Designing a nanobody against an NADPH-dependent FMN reductase-like protein

A phenylalanine on a helix near the C-terminus is the landmark of this site on the target, an NADPH-dependent FMN reductase-like domain-containing protein from Lactobacillales. The binder is a nanobody that covers this helix and a neighbouring loop. All structures and binding outcomes here are computed predictions, and none comes from an experiment.

Target sequence: MKIAGIVGSLNSHSISRKVLMESKKYFSEDVELSEIEYSDLPLFNVDKEFPRPKSIERIMSEINASDGIVIVMPEYNLSMPGVLKNLLDWVSRPTVQGAPKPILDKPILVITTSAGVSGGMVPQEQIRSVLNYLGAHVLSQPRISFANIYNKLDGNGNLAFDETSATFYDATVKAFEVFVERFHK

Starting nanobody: QVQLVESGGGSVQAGGSLRLSCVASGDTSSIEAIGWFRQAPGKEREGVAALIIRIGFKYYADSVKGRFTVSLDNAKNTVYLQMNSLKPEDTALYYCAARAVFINGGRYGEQYYYWGQGTQVTVSA

Predicted starting complex, target first:
């Protein structure tokens, strides 16, 4: 099973990337998790959609090769980060005429983080609406999130979940593996 | 607000069975998952089992797989932990916890954990 990871923030010390990497502890041993890099993706502009940038060709190939996707994003201004929305705008486009969209029928796990108590639940609902429109299949429950995320870091800035967070995250990852299997070819 | 009350703890000999109950009250529609946790004296609290309610997914820690079963009675707002083939190392104070998403008055989305007070399980050799 191949799982692609998408991190909604591009900064070098992304907490969302640390949360994505934590999921490796919970995935079964035979699951391959790899992050899709997209910092080289230009802003979507219909005037420049063709010829396709090499960056989107690479990204679409990585999505197509994956059995499922895990998206981890912070809440930016009660919304998903702009860089992530730009990625979704690109992958909503056909790769070539007649080709299926990369995101169509893809099983997806959405995870959000926030500095405050919300856990990024507003952007979680927003991205679920977008992904549903694009024909992806998002694991419906739980709406896994990590509020007060700075309280989950140790003195070195490393992620250190308490047992409560770890148990519910582990349960969610296990549920996602079973969900992905329902779409296995 | 969500309130959780555990019951069903007690003493049993090794190889025996117990069934714990976690009764939820208050805003139970906000609950997305209920987990069982345990803490033995001198040890850190550990997750034992969980139920993701709306999709019916049951999670178990490796140490209890095949011996423990989690289930839900929607009519009673109760989650059960059936514990079979009990071992002395299962001796602990058992807690239920709920992960709730607060949606009162719209898509506010605040997340909370609620805890019961715990029920003691003692397994003698």
């Amino acid at each position: 099973m191949k799982i692609a990871g998408i991190v909604g923030s591009l900064n070098s010390h992304s907490i969302s990337r640390k949360v994505l990497m934590e999921s490796k502890k919970y995935f079964s041993e035979d699951v391959e998790l790899s992050e899709i890099e997209y910092s080289d993706l230009p802003l979507f502009n219909v005037d420049k959609e063709f010829p396709r940038p090499k960056s989107i060709e690479r990204i679409m190939s990585e999505i197509n090769a994956s059995d499922g996707i895990v998206i981890v994003m912070p809440e930016y201004n009660l919304s998903m980060p702009g860089v992530l929305k730009n990625l979704l705008d690109w992958v909503s486009r056909p790769t070539v005429q007649g080709a299926p969209k990369p995101i169509l029928d893809k099983p997806i796990l959405v995870i959000t983080t926030s500095a405050g108590v919300s856990g990024g639940m507003v952007p979680q609902e927003q991205i679920r609406s977008v992904l549903n429109y694009l024909g992806a299949h998002v694991l419906s429950q739980p709406r896994i999130s990590f509020a007060n995320i700075y309280n989950k870091l140790d003195g070195n800035g490393n992620l250190a979940f308490d047992e409560t967070s770890a148990t519910f995250y582990d349960a969610t990852v296990k549920a996602f593996e079973v969900f992905v299997e329902r779409f296995h070819k | 607000q969500v309130q959780l009350v555990e019951s069903g703890g007690g003493s049993v000999q090794a190889g025996g069975s117990l069934r714990l109950s976690c009764v939820a009250s208050g805003d139970t529609s906000s609950i997305e998952a209920i987990g069982w946790f345990r803490q033995a004296p001198g040890k850190e609290r550990e997750g034992v089992a969980a139920l993701i309610i709306r999709i019916g997914f049951k999670y178990y820690a490796d140490s209890v797989k095949g011996r423990f079963t989690v289930s839900l009675d929607n009519a009673k707002n109760t989650v059960y932990l059936q514990m079979n083939s009990l071992k002395p190392e299962d001796t602990a104070l058992y807690y239920c916890a709920a992960r709730a998403v607060f949606i009162n008055g719209g898509r506010y989305g605040e997340q909370y954990y609620y805890w019961g007070q715990g029920t003691q399980v003692t397994v003698s050799a």

Numbering runs sequentially along each chain and follows no antibody scheme. In the starting model, the binder's Ala33, Phe37, Arg99 and Tyr113 surround that phenylalanine, target Phe168. CDR2 lies farther along the same helix, while binder Glu32 forms a salt bridge with Arg143 in the target's loop. Each mutant is made from, and compared with, the best design so far, called the template.

G109S/Q111Y changes two positions in CDR3. Binder Gly109 only grazes target Ser118 and Met121, while Gln111 rests against target Ser145 and hydrogen-bonds to it. The binder with these edits is predicted to be a far weaker hit than the template. It has no reliable placement on the target, so its contacts are unknown. Tyrosine may be too large to replace glutamine beside Ser145, or serine may disturb the loop, but the pair does not separate the two effects.

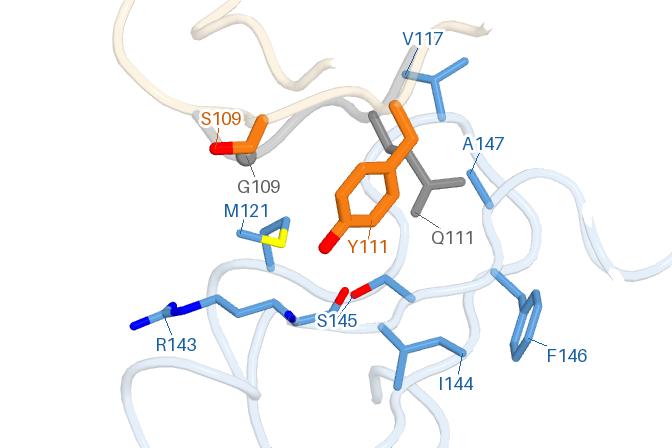
G109S/Q111Y is shown near target Met121, Arg143 and Ser145, with old side chains in gray, new ones in orange and target residues in blue. The close-ups each come from a single predicted structure, whose polar contacts are dashed; the description keeps to bonds found in a majority of the models.

F57L replaces a CDR2 ring that lies against Lys174, Ala175 and Val178 on the target helix. With this edit present, the binder's hold is expected to loosen greatly. The model settles on no dependable complex. Leucine is still hydrophobic, which suggests that this patch needs the reach or broad face of phenylalanine as well as its nonpolar character.

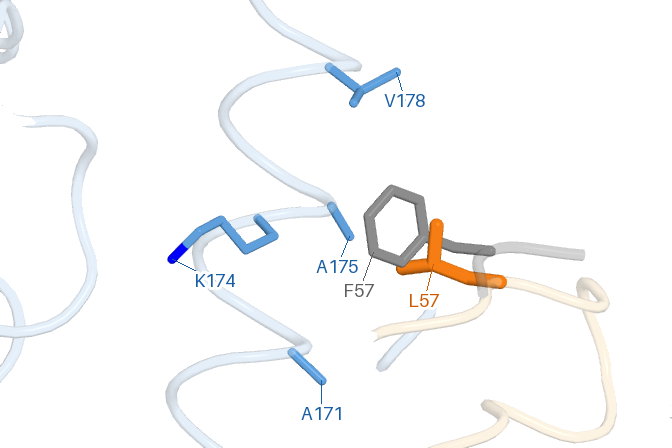
F57L is shown with target Ala171, Lys174, Ala175 and Val178.

G109R puts a long, positively charged side chain on the CDR3 glycine that skims target Ser118 and Met121. What it produces is much weaker predicted binding, with no trustworthy position for the arginine. A charge may be poorly accommodated next to the nonpolar methionine.

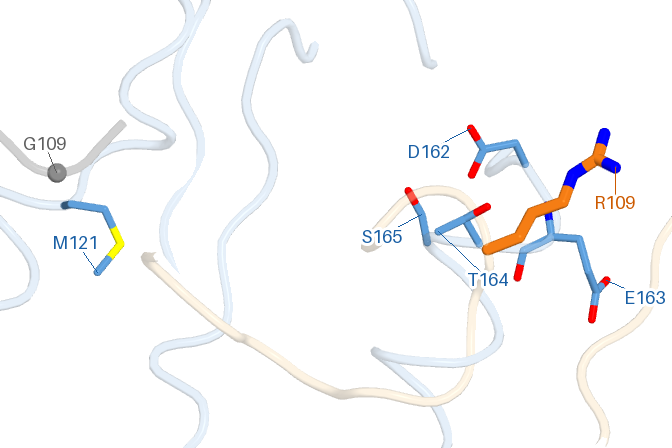
G109R is laid onto the template's pose, with target Met121, Asp162, Glu163, Thr164 and Ser165 drawn.

I52N exchanges a hydrophobic CDR2 side chain for an amide of similar size. In the template, Ile52 leans on Gln141 and Pro142 of the target loop. The edit yields a binder modelled to grip far less firmly, and its binding mode is uncertain. Proline presents a nonpolar ring, so asparagine probably gives up packing without finding a hydrogen-bond partner in return.

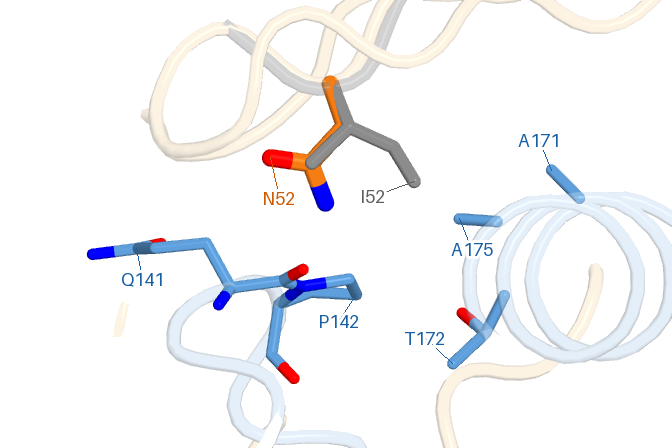
I52N is overlaid on the template's pose near target Gln141, Pro142 and Ala175.

F57I puts a beta-branched side chain in place of the binder ring that covers target Lys174, Ala175 and Val178. The prediction is a probable impairment, and a large one. No convincing complex emerges. Since leucine and isoleucine fare alike, the likely cause is the missing aromatic ring more than the branching of its replacement.

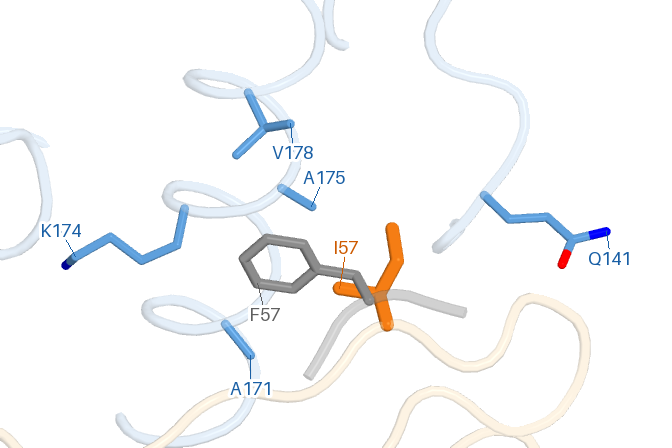
F57I is shown with target Gln141, Lys174, Ala175 and Val178.

E110I removes a negative charge from CDR3, where Glu110 sits against target Val117. This mutant is a stronger predicted hit than the template and takes its place. Ile110 makes only glancing contact with target Val117 and Ser118, and binder Gln111 loses its hydrogen bond to target Ser145, so the contacts do not explain the gain. One possibility is that it helps simply to take a carboxylate away from a nonpolar surface.

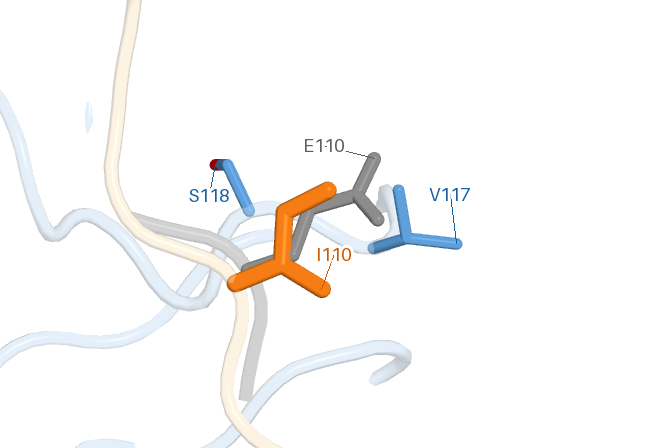
E110I is shown beside target Val117 and Ser118.

Y113K, made on the template that now carries E110I, replaces a CDR3 tyrosine lying on target Thr164 and Phe168. With lysine there, the computed hold loosens sharply, and the binder cannot be placed with confidence. A flexible, charged chain is probably a poor substitute for a ring against Phe168.

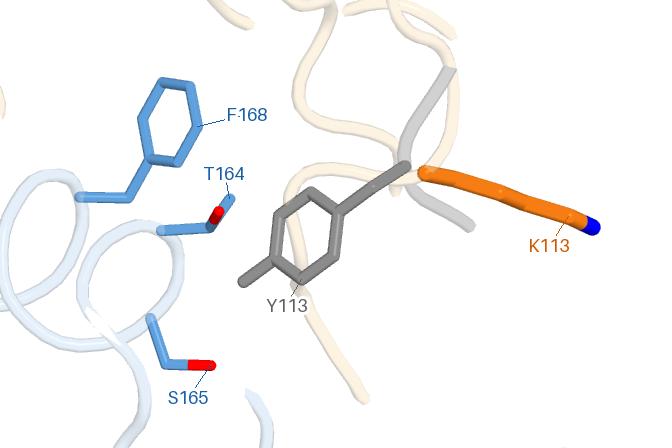
Y113K is laid onto the template's pose beside target Thr164, Ser165 and Phe168.

Y59R alters a CDR2 tyrosine that stretches over target Thr167, Asp170, Ala171 and Lys174 and hydrogen-bonds to Asp170. The result is far weaker modelled binding, without a well-defined complex. Arginine could in principle pair with Asp170, but it would also bring positive charge near Lys174 and remove a ring that fits along the helix. Those costs plausibly dominate.

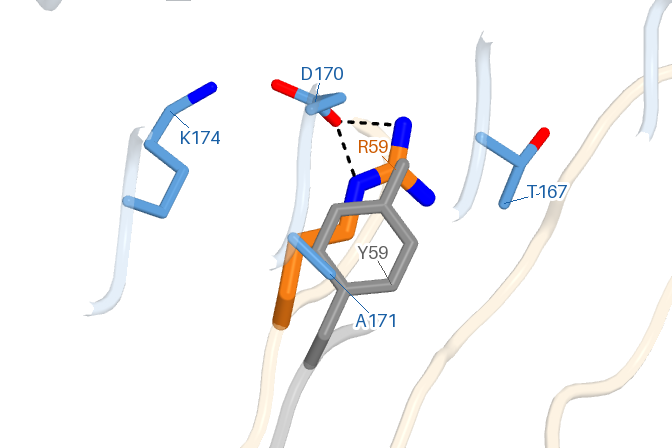
Y59R is shown with target Thr167, Asp170, Ala171 and Lys174.

I52W/Y59R combines that same replacement of the helix-facing tyrosine with a much larger residue where binder Ile52 meets target Gln141 and Pro142. The pair yields a binder expected to grip much less firmly than the template. Its contacts cannot be assigned. Y59R alone is enough for a loss of this kind, so the mutant shows only that tryptophan at position 52 does not rescue it.

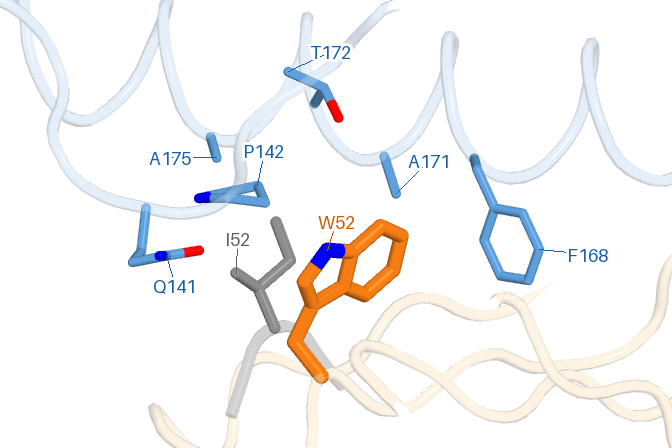
I52W is shown with target Gln141, Pro142, Phe168 and Ala175.

R107L makes a CDR3 position hydrophobic, replacing an arginine that has no persistent contact with the target. The model points to a severe impairment and gives no reliable bound arrangement. Direct contacts offer no explanation. Arg107 may help maintain the shape of CDR3 or keep that stretch turned toward solvent.

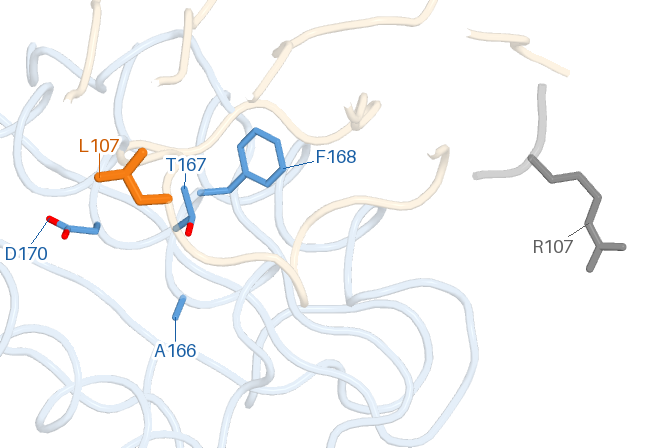
R107L is overlaid on the template's pose, with target Ala166, Thr167, Phe168 and Asp170 drawn.

Y113H puts a smaller, more polar ring where binder Tyr113 meets target Thr164 and Phe168. The binder with histidine is computed to be a far weaker hit than the template, and its position on the target is unresolved. Taken with Y113K, this suggests that the contact needs a large, mostly nonpolar ring, and that aromaticity alone is insufficient.

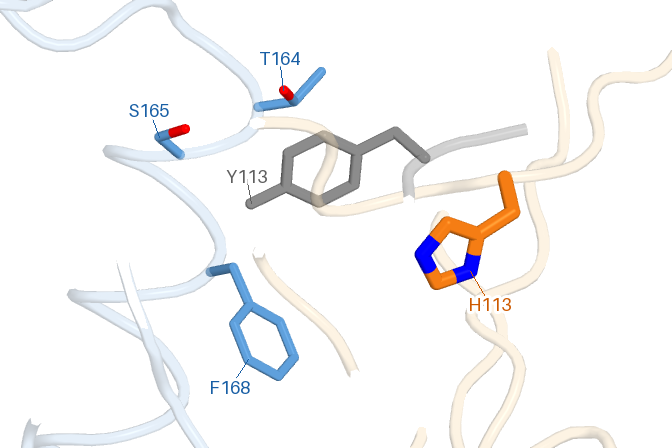
Y113H is shown beside target Thr164, Ser165 and Phe168.

Y59F/Y113K removes the hydroxyl through which binder Tyr59 can bond to target Asp170, and again puts lysine in place of the ring on target Thr164 and Phe168. With both edits present, the hold is predicted to loosen greatly. There is no dependable structure to inspect. Because Y113K is so costly by itself, the value of the Tyr59 hydroxyl remains an open question.

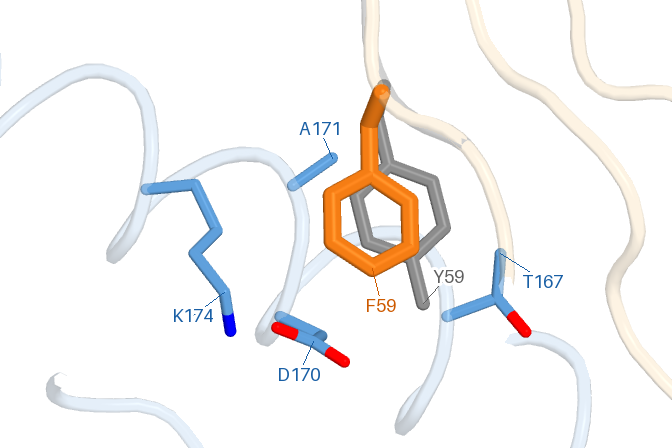
Y59F is laid onto the template's pose near target Thr167, Asp170, Ala171 and Lys174.

R99L changes a CDR3 arginine that hydrogen-bonds to target Ser145 and the backbone of Arg143, and also lies against Phe168. What the edit produces is tighter predicted binding, and it joins E110I in the template. Leu99 keeps the contact with Phe168 and adds target Pro142. Elsewhere, binder Arg54 gains a backbone hydrogen bond with target Gln141, and binder Gln111 bonds to the backbone of target Ser145. Leucine probably suits the nonpolar space between proline and phenylalanine, and it avoids holding a positive charge near target Arg143. Hydrogen bonds alone are therefore no proof that a residue is the best choice for its position.

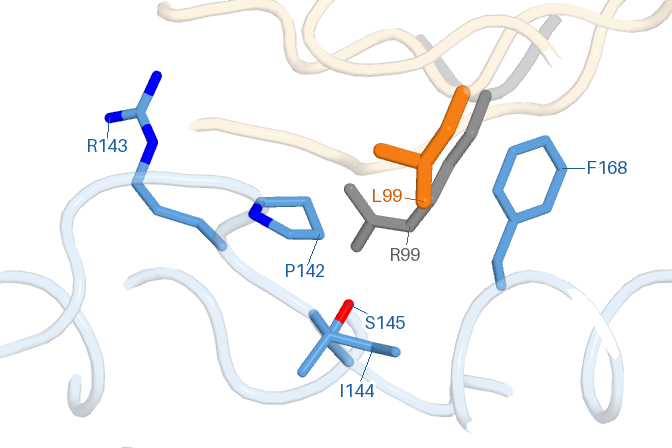
R99L is shown among target Pro142, Arg143, Ser145 and Phe168.

G35K/Y59I adds a lysine at a CDR1 glycine that just reaches target Phe168, and puts isoleucine in place of the tyrosine spanning the target helix from Thr167 to Lys174. This yields a binder that grips far less firmly in the model, with no settled orientation. Lysine may crowd the space around Phe168, and isoleucine offers neither the ring nor the bond to target Asp170. Either edit, or both, could be responsible.

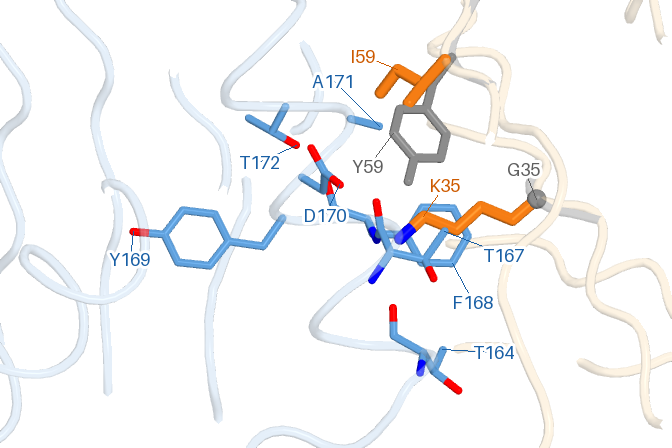
G35K/Y59I is overlaid on the template's pose near target Thr167, Phe168, Asp170 and Ala171.

G105S/G109L replaces two CDR3 glycines. Gly105 has no lasting contact with the target, and Gly109 lightly brushes target Ser118 and Met121. The prediction is a probable improvement, and both edits enter the template. Leu109 now lies against target Met121 and Glu125, while Ser105 still makes no consistent contact. Binder Val101 and Gln111 also close in on Met121, although binder Tyr108 loses its contact with target Val122. A small hydrophobic cluster around the methionine is the likely gain, which would fit the poor results of the mutants carrying serine or arginine at position 109. Those were made on an earlier template, however, and leucine is never tested alone, so Ser105 may contribute through the shape of the loop.

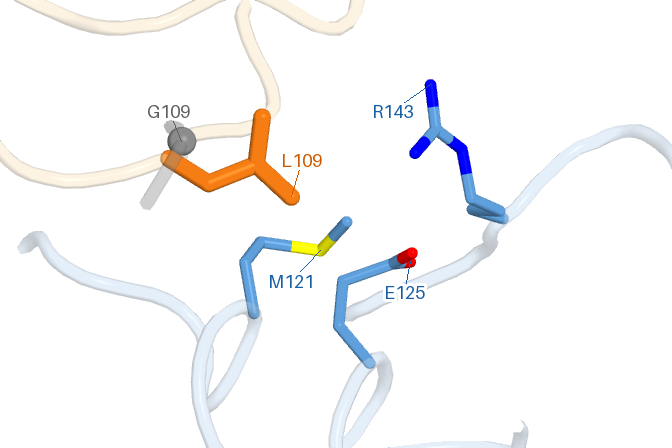
G109L is shown with target Met121, Glu125 and Arg143.

I52S puts a small hydroxyl side chain where binder Ile52 rests on target Gln141 and Pro142. The binder with serine is a much weaker predicted hit than the template, and no credible complex is found. As with asparagine, the simplest reading is that this part of the target loop needs nonpolar bulk against it.

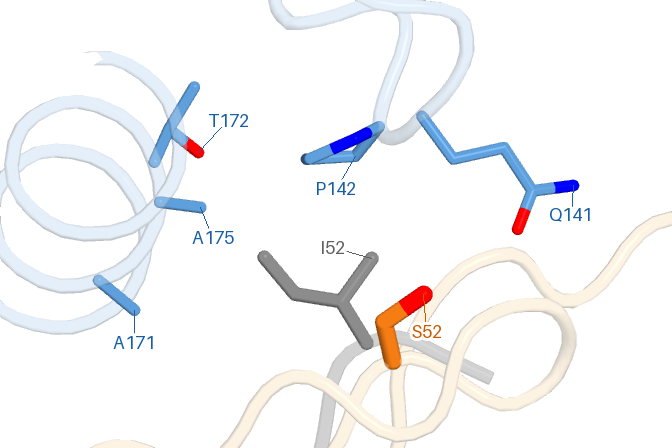
I52S is laid onto the template's pose near target Gln141, Pro142 and Ala175.

The best design overall carries R99L/G105S/G109L/E110I. It is predicted to bind far better than the starting nanobody, and its interface is modelled with confidence.

Final nanobody: QVQLVESGGGSVQAGGSLRLSCVASGDTSSIEAIGWFRQAPGKEREGVAALIIRIGFKYYADSVKGRFTVSLDNAKNTVYLQMNSLKPEDTALYYCAALAVFINSGRYLIQYYYWGQGTQVTVSA

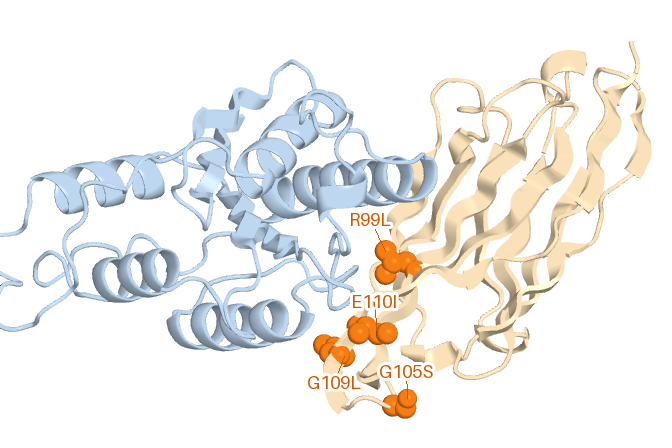
The whole final complex is shown with the target in pale blue, the binder in pale orange and the side chains that differ from the start as orange spheres.

The predictions favor a binder that covers the target's Phe168 helix with large aromatic side chains. Binder Phe57 lies on target Lys174, Ala175 and Val178, Tyr59 runs along the helix and bonds to target Asp170, and Tyr113 meets target Thr164 and Phe168. Beside the helix, medium-sized aliphatic residues are preferred: Ile52 against target Gln141 and Pro142, and Leu99 between Pro142 and Phe168. In CDR3, the models also favor Leu109 against target Met121, introduced together with Ser105, and isoleucine over glutamate at position 110.

Polar contacts support this packing in the final model, linking binder Glu32 to target Arg143, Arg54 to Gln141, Gln111 to Ser145, and the Gly47 backbone to Glu163. The binder's Ala33, Phe37 and Trp115 add cover on the helix. None of these positions is edited on its own, so their importance is inferred from the structure.

The predictions argue against aliphatic replacements for binder Phe57, polar residues at position 52, lysine or histidine at 113, and arginine at 59 or 109. They also warn against adding hydrophobic residues indiscriminately, since binder Arg107 is strongly preferred to leucine even without a regular partner on the target.